# Minibinder edits against a TerB family tellurite resistance protein from Bacteroidota

Target sequence: MEQRDYLLREIEKMGVLIRAFFGIFSGTDNREVTEPAASLAELKSTMLSETGFDLDTFISLEEADKQDYISGFVGFNVLNVELLADLLTNISRQVDLPGRQTYLKAALHLYSLCNISDKTYVFARENKIHELTRLIESDGCV

Starting minibinder: QLPSGSSTASKALFIRLIRIYLERAKRGDKEARKLAKELIDAFHDWYPEDEEAQRYYRELLERFRKLQ

Computed backbone of the complex, before any changes:
């Protein structure tokens, strides 16, 4: 019988799901994904049914409300929040989205929450923030 | 077409994801190998009383054991 408590099980489940979908959207040569939009729909449906996390709701919320929404899920420790930010960044690169800029800004906000939460400077995360900021600025030029 | 339950759709998706990661592992992707094992174990734990899921679990675990 598994001896993990509720918190550890929720953290593990969230992390496994995010990493599994990250691998689908990672890289430029993911030939196992035949329809990226269909894969995104499967991600949204699965996250909602398995964890209660509604990605469409999260993306539509204002930044302060995004933080409150995330904090309602015990499965979102700092590591999993960073994984979600990584995933959203990759989705925005791989899928032709209406509202791509909103996904990019959501990912940036999530990295910022990680910095606040763990109170440490992390070189790898800082590099992700820098690259994402550049991407947001170039995508926003009209 | 009639709607299906979300838990049934989730099981089918997990089986497909595991197969994807098993194929990547077969080609030498070490991170895919780790994730395939994690997904197989999680699938077993998430659907403990689902006979069909447990049959898939055993088949997928055997495929994992055959990786080099």
């Amino acid at each position: 019988m598994e001896q993990r408590d509720y918190l550890l099980r929720e953290i593990e489940k969230m992390g496994v799901l995010i990493r599994a979908f990250f691998g689908i959207f990672s890289g430029t040569d993911n030939r196992e994904v035949t329809e990226p939009a269909a894969s995104l729909a499967e991600l949204k449906s699965t996250m909602l049914s398995e964890t209660g996390f509604d990605l469409d709701t999260f993306i539509s919320l204002e930044e302060a409300d995004k933080q409150d929404y995330i904090s309602g899920f015990v499965g979102f420790n700092v590591l999993n929040v960073e994984l979600l930010a990584d995933l959203l960044t990759n989705i925005s690169r791989q899928v032709d989205l209406p509202g791509r800029q909103t996904y990019l800004k959501a990912a940036l906000h999530l990295y910022s929450l990680c910095n606040i939460s763990d109170k440490t400077y992390v070189f790898a995360r800082e590099n992700k923030i820098h690259e994402l900021t550049r991407l947001i600025e170039s995508d926003g030029c009209v | 077409q009639l709607p299906s339950g979300s838990s049934t759709a989730s099981k089918a998706l997990f089986i497909r994801l595991i197969r994807i990661y098993l194929e990547r592992a077969k080609r030498g992707d070490k991170e895919a190998r780790k994730l395939a094992k994690e997904l197989i174990d999680a699938f077993h734990d998430w659907y403990p009383e689902d006979e069909e899921a447990q049959r898939y679990y055993r088949e997928l675990l055997e495929r994992f054991r055959k990786l080099q």

All structures and outcomes here were predicted by computation, and none rests on a binding measurement.

## Mutant 1: R24T

R24, on the binder's first helix, hydrogen-bonded to the backbone of target G23 and formed a salt bridge with target E32. Threonine in its place was predicted to impair binding severely. The mutant could not be placed reliably on the target, so its contacts were unknown. Threonine has neither arginine's reach nor its charge, and probably could sustain neither interaction. The starting design remained the incumbent.

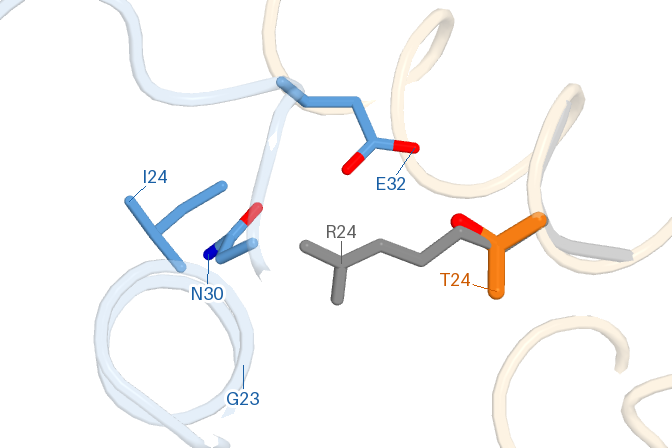
R24T near target G23, I24, N30 and E32, with the old side chain in gray, the new one in orange and target residues in blue. Only one of the repeated predictions is pictured each time, with dashes for its possible hydrogen bonds; the discussion ignores those that don't recur across predictions.

## Mutant 2: S6A

Binder S6, in the first helix, only grazed target S49. The change to alanine was predicted to improve binding greatly, and this mutant became the incumbent. A6 made no lasting contact with the target, and binder F14 lost its packing against target T46, so the contacts did not explain the gain. Alanine favors a helix more than serine does and may have steadied this end of the binder.

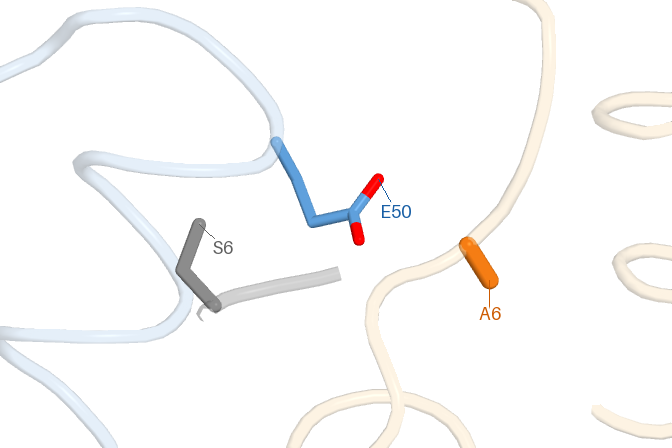
S6A, shown with target E50.

## Mutant 3: S7R

The binder's neighboring S7 had no stable contact with the target. With arginine there, binding was predicted to be heavily impaired, and the edit was dropped. Yet R7 formed a salt bridge with target E50, while binder S10 gained a hydrogen bond to target S49 and binder F14 packed against target E50. These favorable-looking contacts left the loss unexplained.

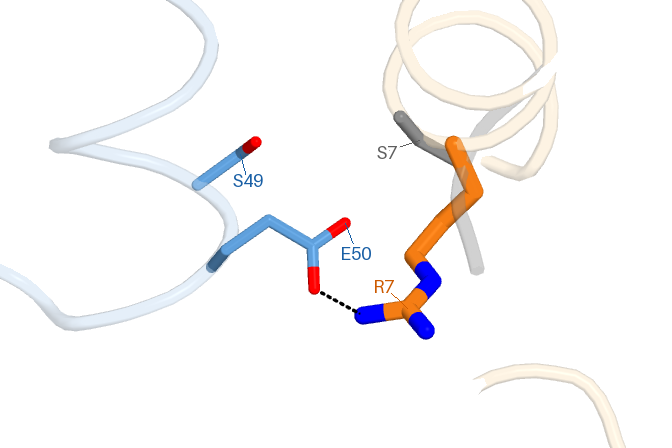
S7R beside target S49 and E50.

## Mutant 4: F14G

In the incumbent, F14 of the binder's first helix rested against target L17. A large impairment of binding was predicted for glycine, and the S6A design stayed in place. No trustworthy bound arrangement emerged. Glycine removes the side chain altogether and makes the backbone more flexible, so it may have loosened the helix that carried much of the interface.

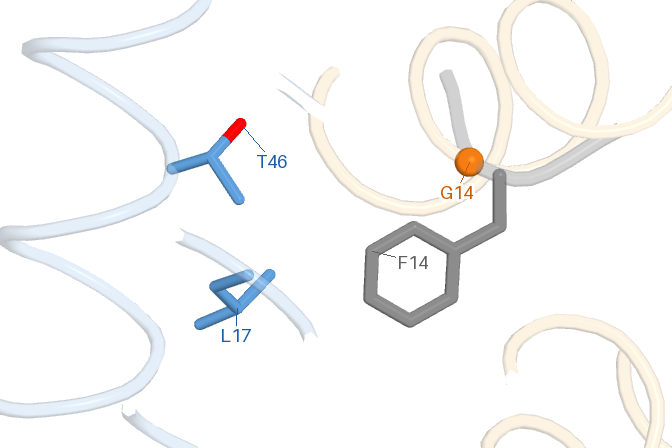
F14G with target L17 and T46.

## Mutant 5: L13T

Binder L13, also on the first helix, packed against target F21, E42 and T46. Threonine was predicted to improve binding, making S6A/L13T the incumbent. T13 no longer reached target T46, but kept the other packing and added a hydrogen bond to target E42. Elsewhere, binder S10 hydrogen-bonded to target S49, binder F14 gained contact with target E50, and binder L17 with target F21. With both a methyl and a hydroxyl group, threonine plausibly suited a spot where an aromatic ring lay near a carboxylate.

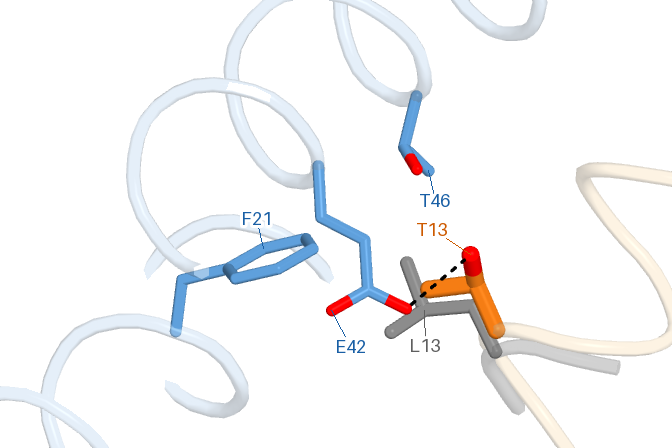
L13T among target F21, E42 and T46.

## Mutant 6: S7R

Arginine was tried again at binder S7, which still made no consistent target contact, now in the S6A/L13T background. The edit was predicted to impair binding and was not kept. R7 again paired with target E50, but it also lay near the positive charge of target K13, and binder T13 lost its packing on target F21. Repulsion may have contributed, although that close approach had not appeared in the earlier S7R mutant.

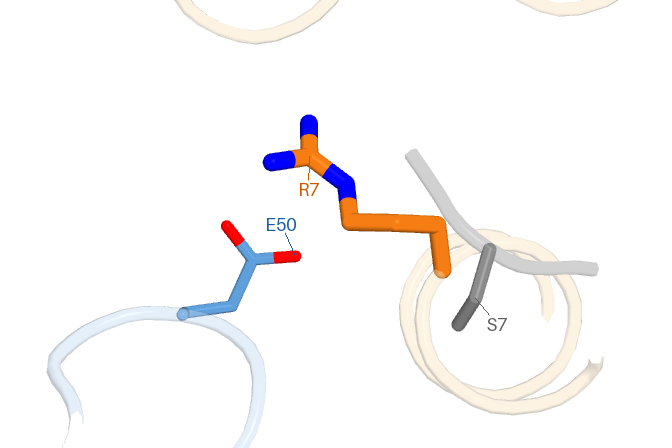
S7R next to target E50.

## Mutant 7: R16Q

R16, on the binder's first helix, formed a salt bridge with target E42. Replacing it with glutamine was predicted to impair binding, so the incumbent stood. Q16 only brushed target E42. Binder T13 lost both its hydrogen bond and its packing there, and binder S10 lost its hydrogen bond to target E50, although binder W46 gained contact with that glutamate. The likely cost was the missing positive charge, which a neutral amide could not replace.

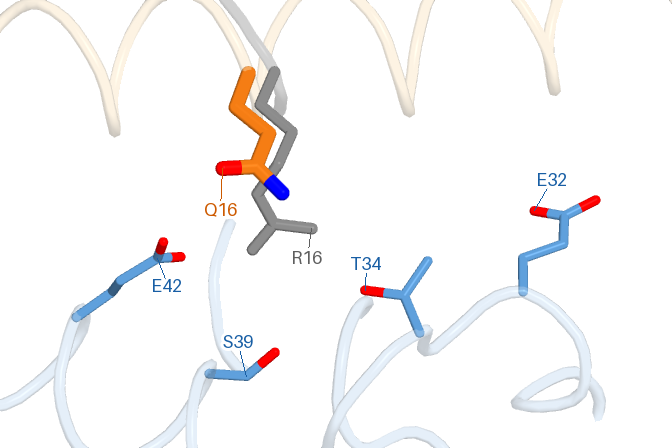
R16Q with target E32, T34, S39 and E42.

## Mutant 8: L17V

Binder L17 lay on the first helix against the hydrophobic side chains of target F21 and I24. Binding was predicted to be impaired by valine, which was not carried forward. V17 made only glancing contact with target A20, F21 and I24. The hydrogen bond from binder T13 to target E42 disappeared, as did the packing of binder L35 on target R19. Valine was probably too short to fill the space that leucine had occupied.

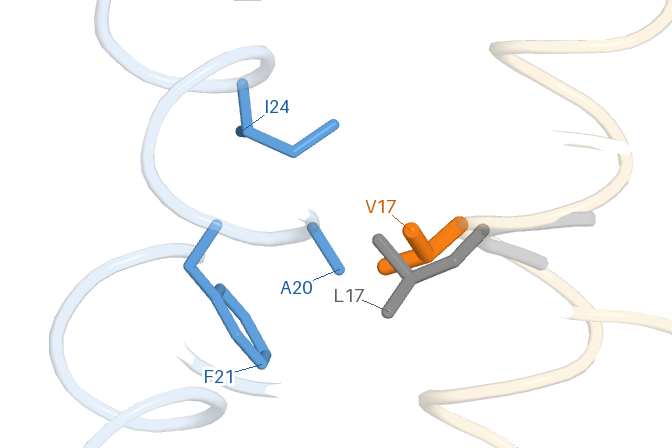
L17V facing target A20, F21 and I24.

## Mutant 9: R16E

This edit reversed the charge of binder R16, the salt-bridge partner of target E42. It was predicted to impair binding sharply and was discarded. E16 held no steady contact with the target. Binder T13 lost its packing on target F21 and its hydrogen bond to target E42, and binder S10 lost its hydrogen bond to target E50. The larger penalty than with glutamine suggested that an acid facing an acid added repulsion to the loss of the salt bridge.

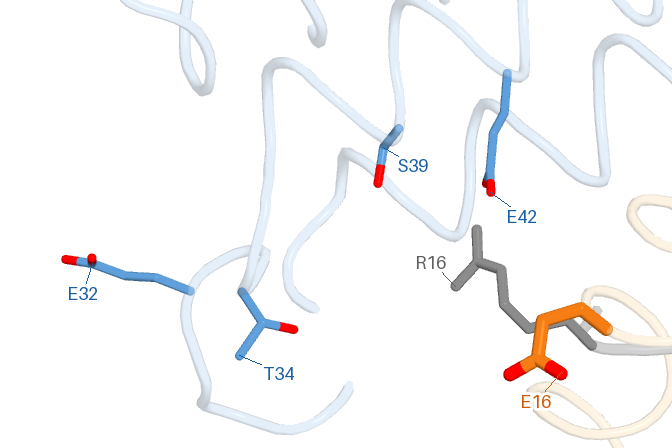
R16E with target E32, T34, S39 and E42.

## Mutant 10: F14W

Binder F14 by now packed against target L17, T46 and E50. Tryptophan was predicted to leave binding essentially unchanged, and phenylalanine was retained. W14 spread over target K13, V16, L17 and E50 and hydrogen-bonded to the last of these. Other contacts shifted: binder T13 traded target F21 for T46, binder L17 reached target A20, and the backbone of binder D45 hydrogen-bonded to target R9, while binder W46 lost target L17. The bigger ring seemed to redistribute contacts without net benefit.

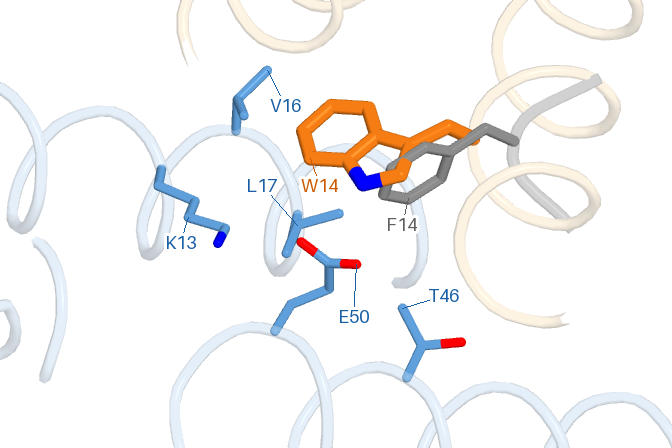
F14W among target K13, V16, L17, T46 and E50.

## Mutant 11: E38F

E38, on the binder's second helix, formed a salt bridge with target R19. Phenylalanine was predicted to impair binding greatly, leaving the incumbent as it was. F38 packed against target V16 and R19, and binder F14 and A42 also gained contact with target V16. However, binder F14 and Y47 lost their contacts with target E50, and binder R27 lost a salt bridge with target D29. Added hydrophobic packing apparently could not make up for depriving target R19 of its acidic partner.

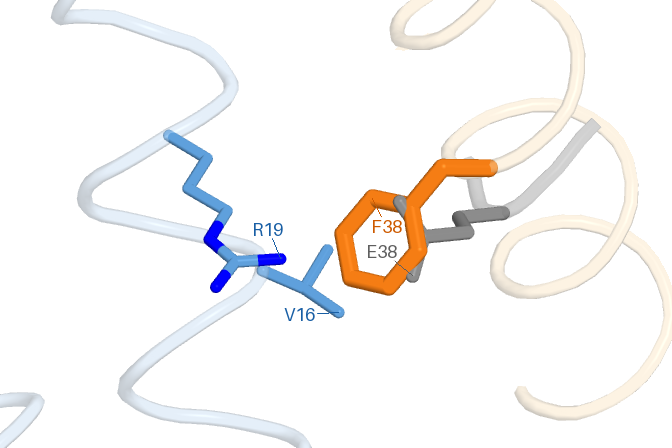
E38F against target V16 and R19.

## Mutant 12: F14V

Valine was next substituted for binder F14, whose ring touched target L17, T46 and E50. The prediction was for improved binding, and S6A/L13T/F14V became the incumbent. V14 had no persistent target contact, and the mutant also lost the hydrogen bond from binder S10 to target E50 and the salt bridge from binder R27 to target D29. The contacts thus gave no reason for the gain. Taken with the glycine and tryptophan results, it suggested that the ring was dispensable, and that a compact side chain might ease the fit without making the backbone as flexible as glycine would.

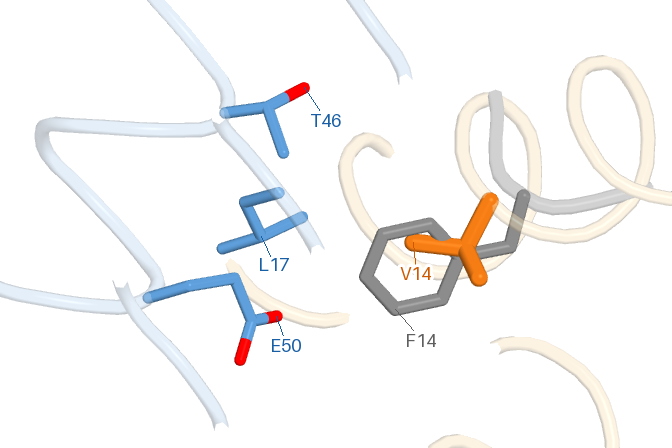
F14V with target L17, T46 and E50.

## Mutant 13: Y21F

Y21, on the binder's first helix, packed against target A20 and hydrogen-bonded to the backbone of target A20 and G23. Removing its hydroxyl was predicted to impair binding, and tyrosine stayed. Binder F21 packed against target A20, G23 and I24 but made no hydrogen bonds. Binder E38 and A42 gained contact with target V16 as binder L39 lost it, and binder T13 lost target F21. The hydroxyl probably anchored the ring to the target backbone in a way that packing alone could not.

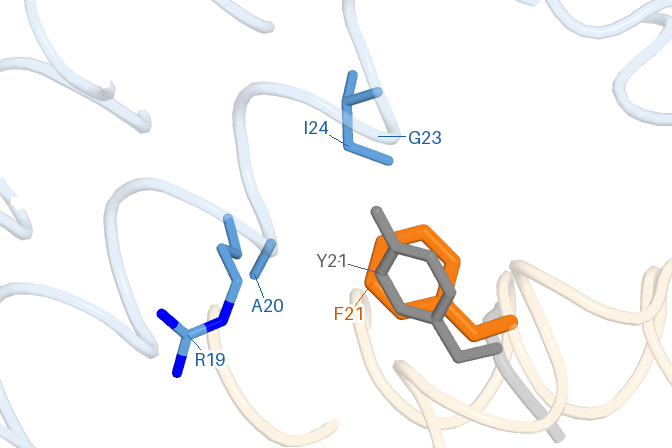
Y21F near target R19, A20, G23 and I24.

## Mutant 14: L17W

Binder L17, still nestled against target F21 and I24, was changed to tryptophan. A severe impairment of binding was predicted, and the edit was rejected. W17 touched the same residues, but binder T13 lost its packing on target F21 and binder W46 its packing on target V16. The bulky ring may have pushed the surfaces apart. Since valine had also fared poorly, this site appeared to prefer leucine's size and shape.

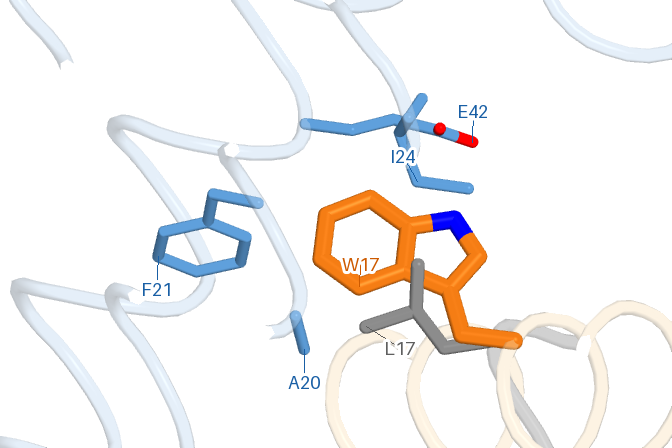
L17W with target A20, F21, I24 and E42.

## Mutant 15: E62A

E62, in the binder's third helix, made no regular contact with the target. Alanine was predicted to have little effect on binding, and the incumbent was kept. A62 did not engage the target either, consistent with a position outside the interface.

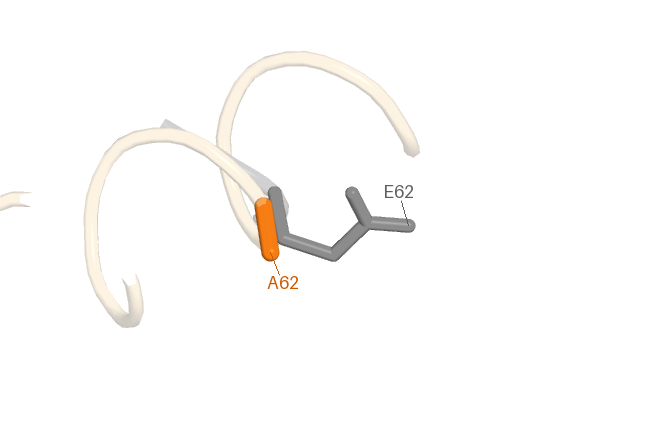
E62A, with no target residue near enough to draw.

## Mutant 16: K34Q

Binder K34 sat on the second helix without a steady partner on the target. Predicted binding was about the same with glutamine, so the edit was not adopted. Q34 likewise found no partner, and the lysine's charge seemed to matter little.

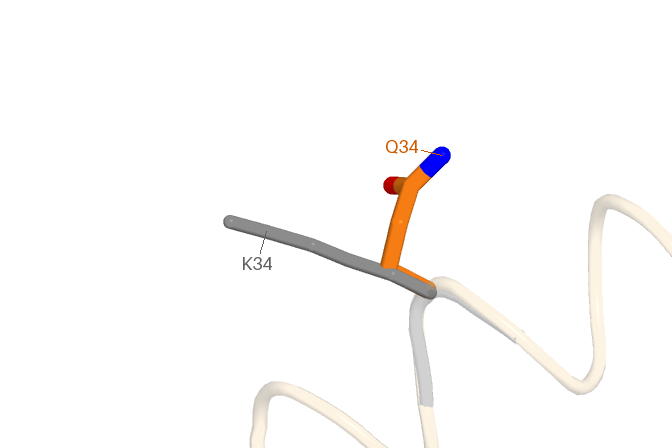
K34Q, with no target residue within drawing range.

## Mutant 17: R16K

Lysine replaced binder R16, which was still paired with target E42. This was predicted neither to improve nor to impair binding appreciably, and arginine remained. K16 preserved the salt bridge, although binder T13 lost its packing against target E42. Alongside the glutamine and glutamate mutants, this pointed to positive charge as the main requirement here.

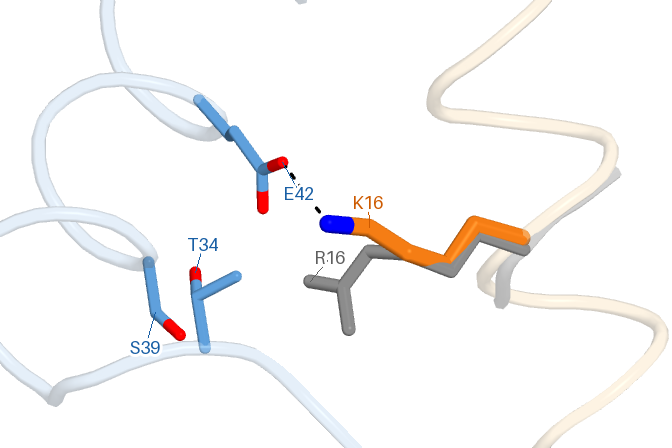
R16K with target T34, S39 and E42.

## The resulting design

The best design overall was S6A/L13T/F14V. It was predicted to improve binding greatly over the start, and its interface was modelled with confidence.

Final minibinder: QLPSGASTASKATVIRLIRIYLERAKRGDKEARKLAKELIDAFHDWYPEDEEAQRYYRELLERFRKLQ

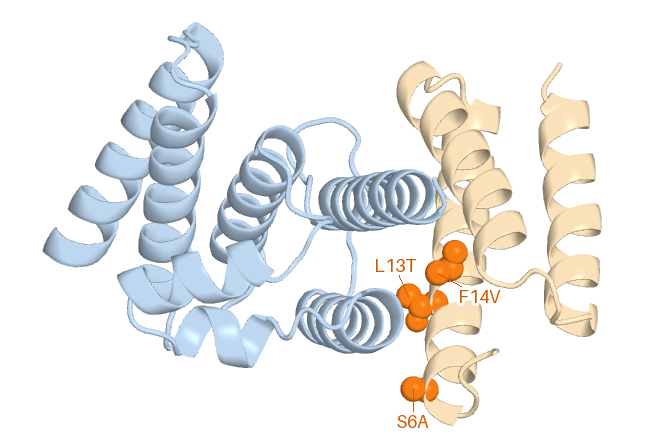
The final complex, with the target in pale blue, the binder in pale orange and the side chains changed by S6A/L13T/F14V as orange spheres.

## What this target wants from a binder

The predictions favored a first helix that combined well-fitted hydrophobic packing with polar anchors. Binder L17 lay against target F21 and I24, with binder I20 beside it on I24, and leucine outperformed both a smaller and a larger replacement. Binder position 16 needed a positive charge, arginine or lysine, for target E42. Binder Y21 and R24 hydrogen-bonded to the target backbone around A20 and G23, favoring a hydroxyl-bearing ring and a long hydrogen-bond donor respectively.

On the second helix, the predictions favored the acidic E38 opposite target R19. Binder L35, L39 and W46 packed along the target helix from K13 to A20, while binder S10 and Y47 hydrogen-bonded to target S49 and E50, but none of these positions was varied.

The predicted gains all came from smaller side chains on the binder's first helix: alanine at 6, valine at 14, and threonine at 13, against target F21 and E42. The threonine's hydrogen bond did not persist in the final model, so its reduced size may have mattered too. Single edits at binder positions 34 and 62 made little difference.

Beyond weakening the polar anchors, the changes to avoid in the binder were arginine at 7, glycine at 14, an acid at 16, valine or tryptophan at 17 and phenylalanine at 38. Overall, the predictions favored a close fit and matched charges over simply adding contacts.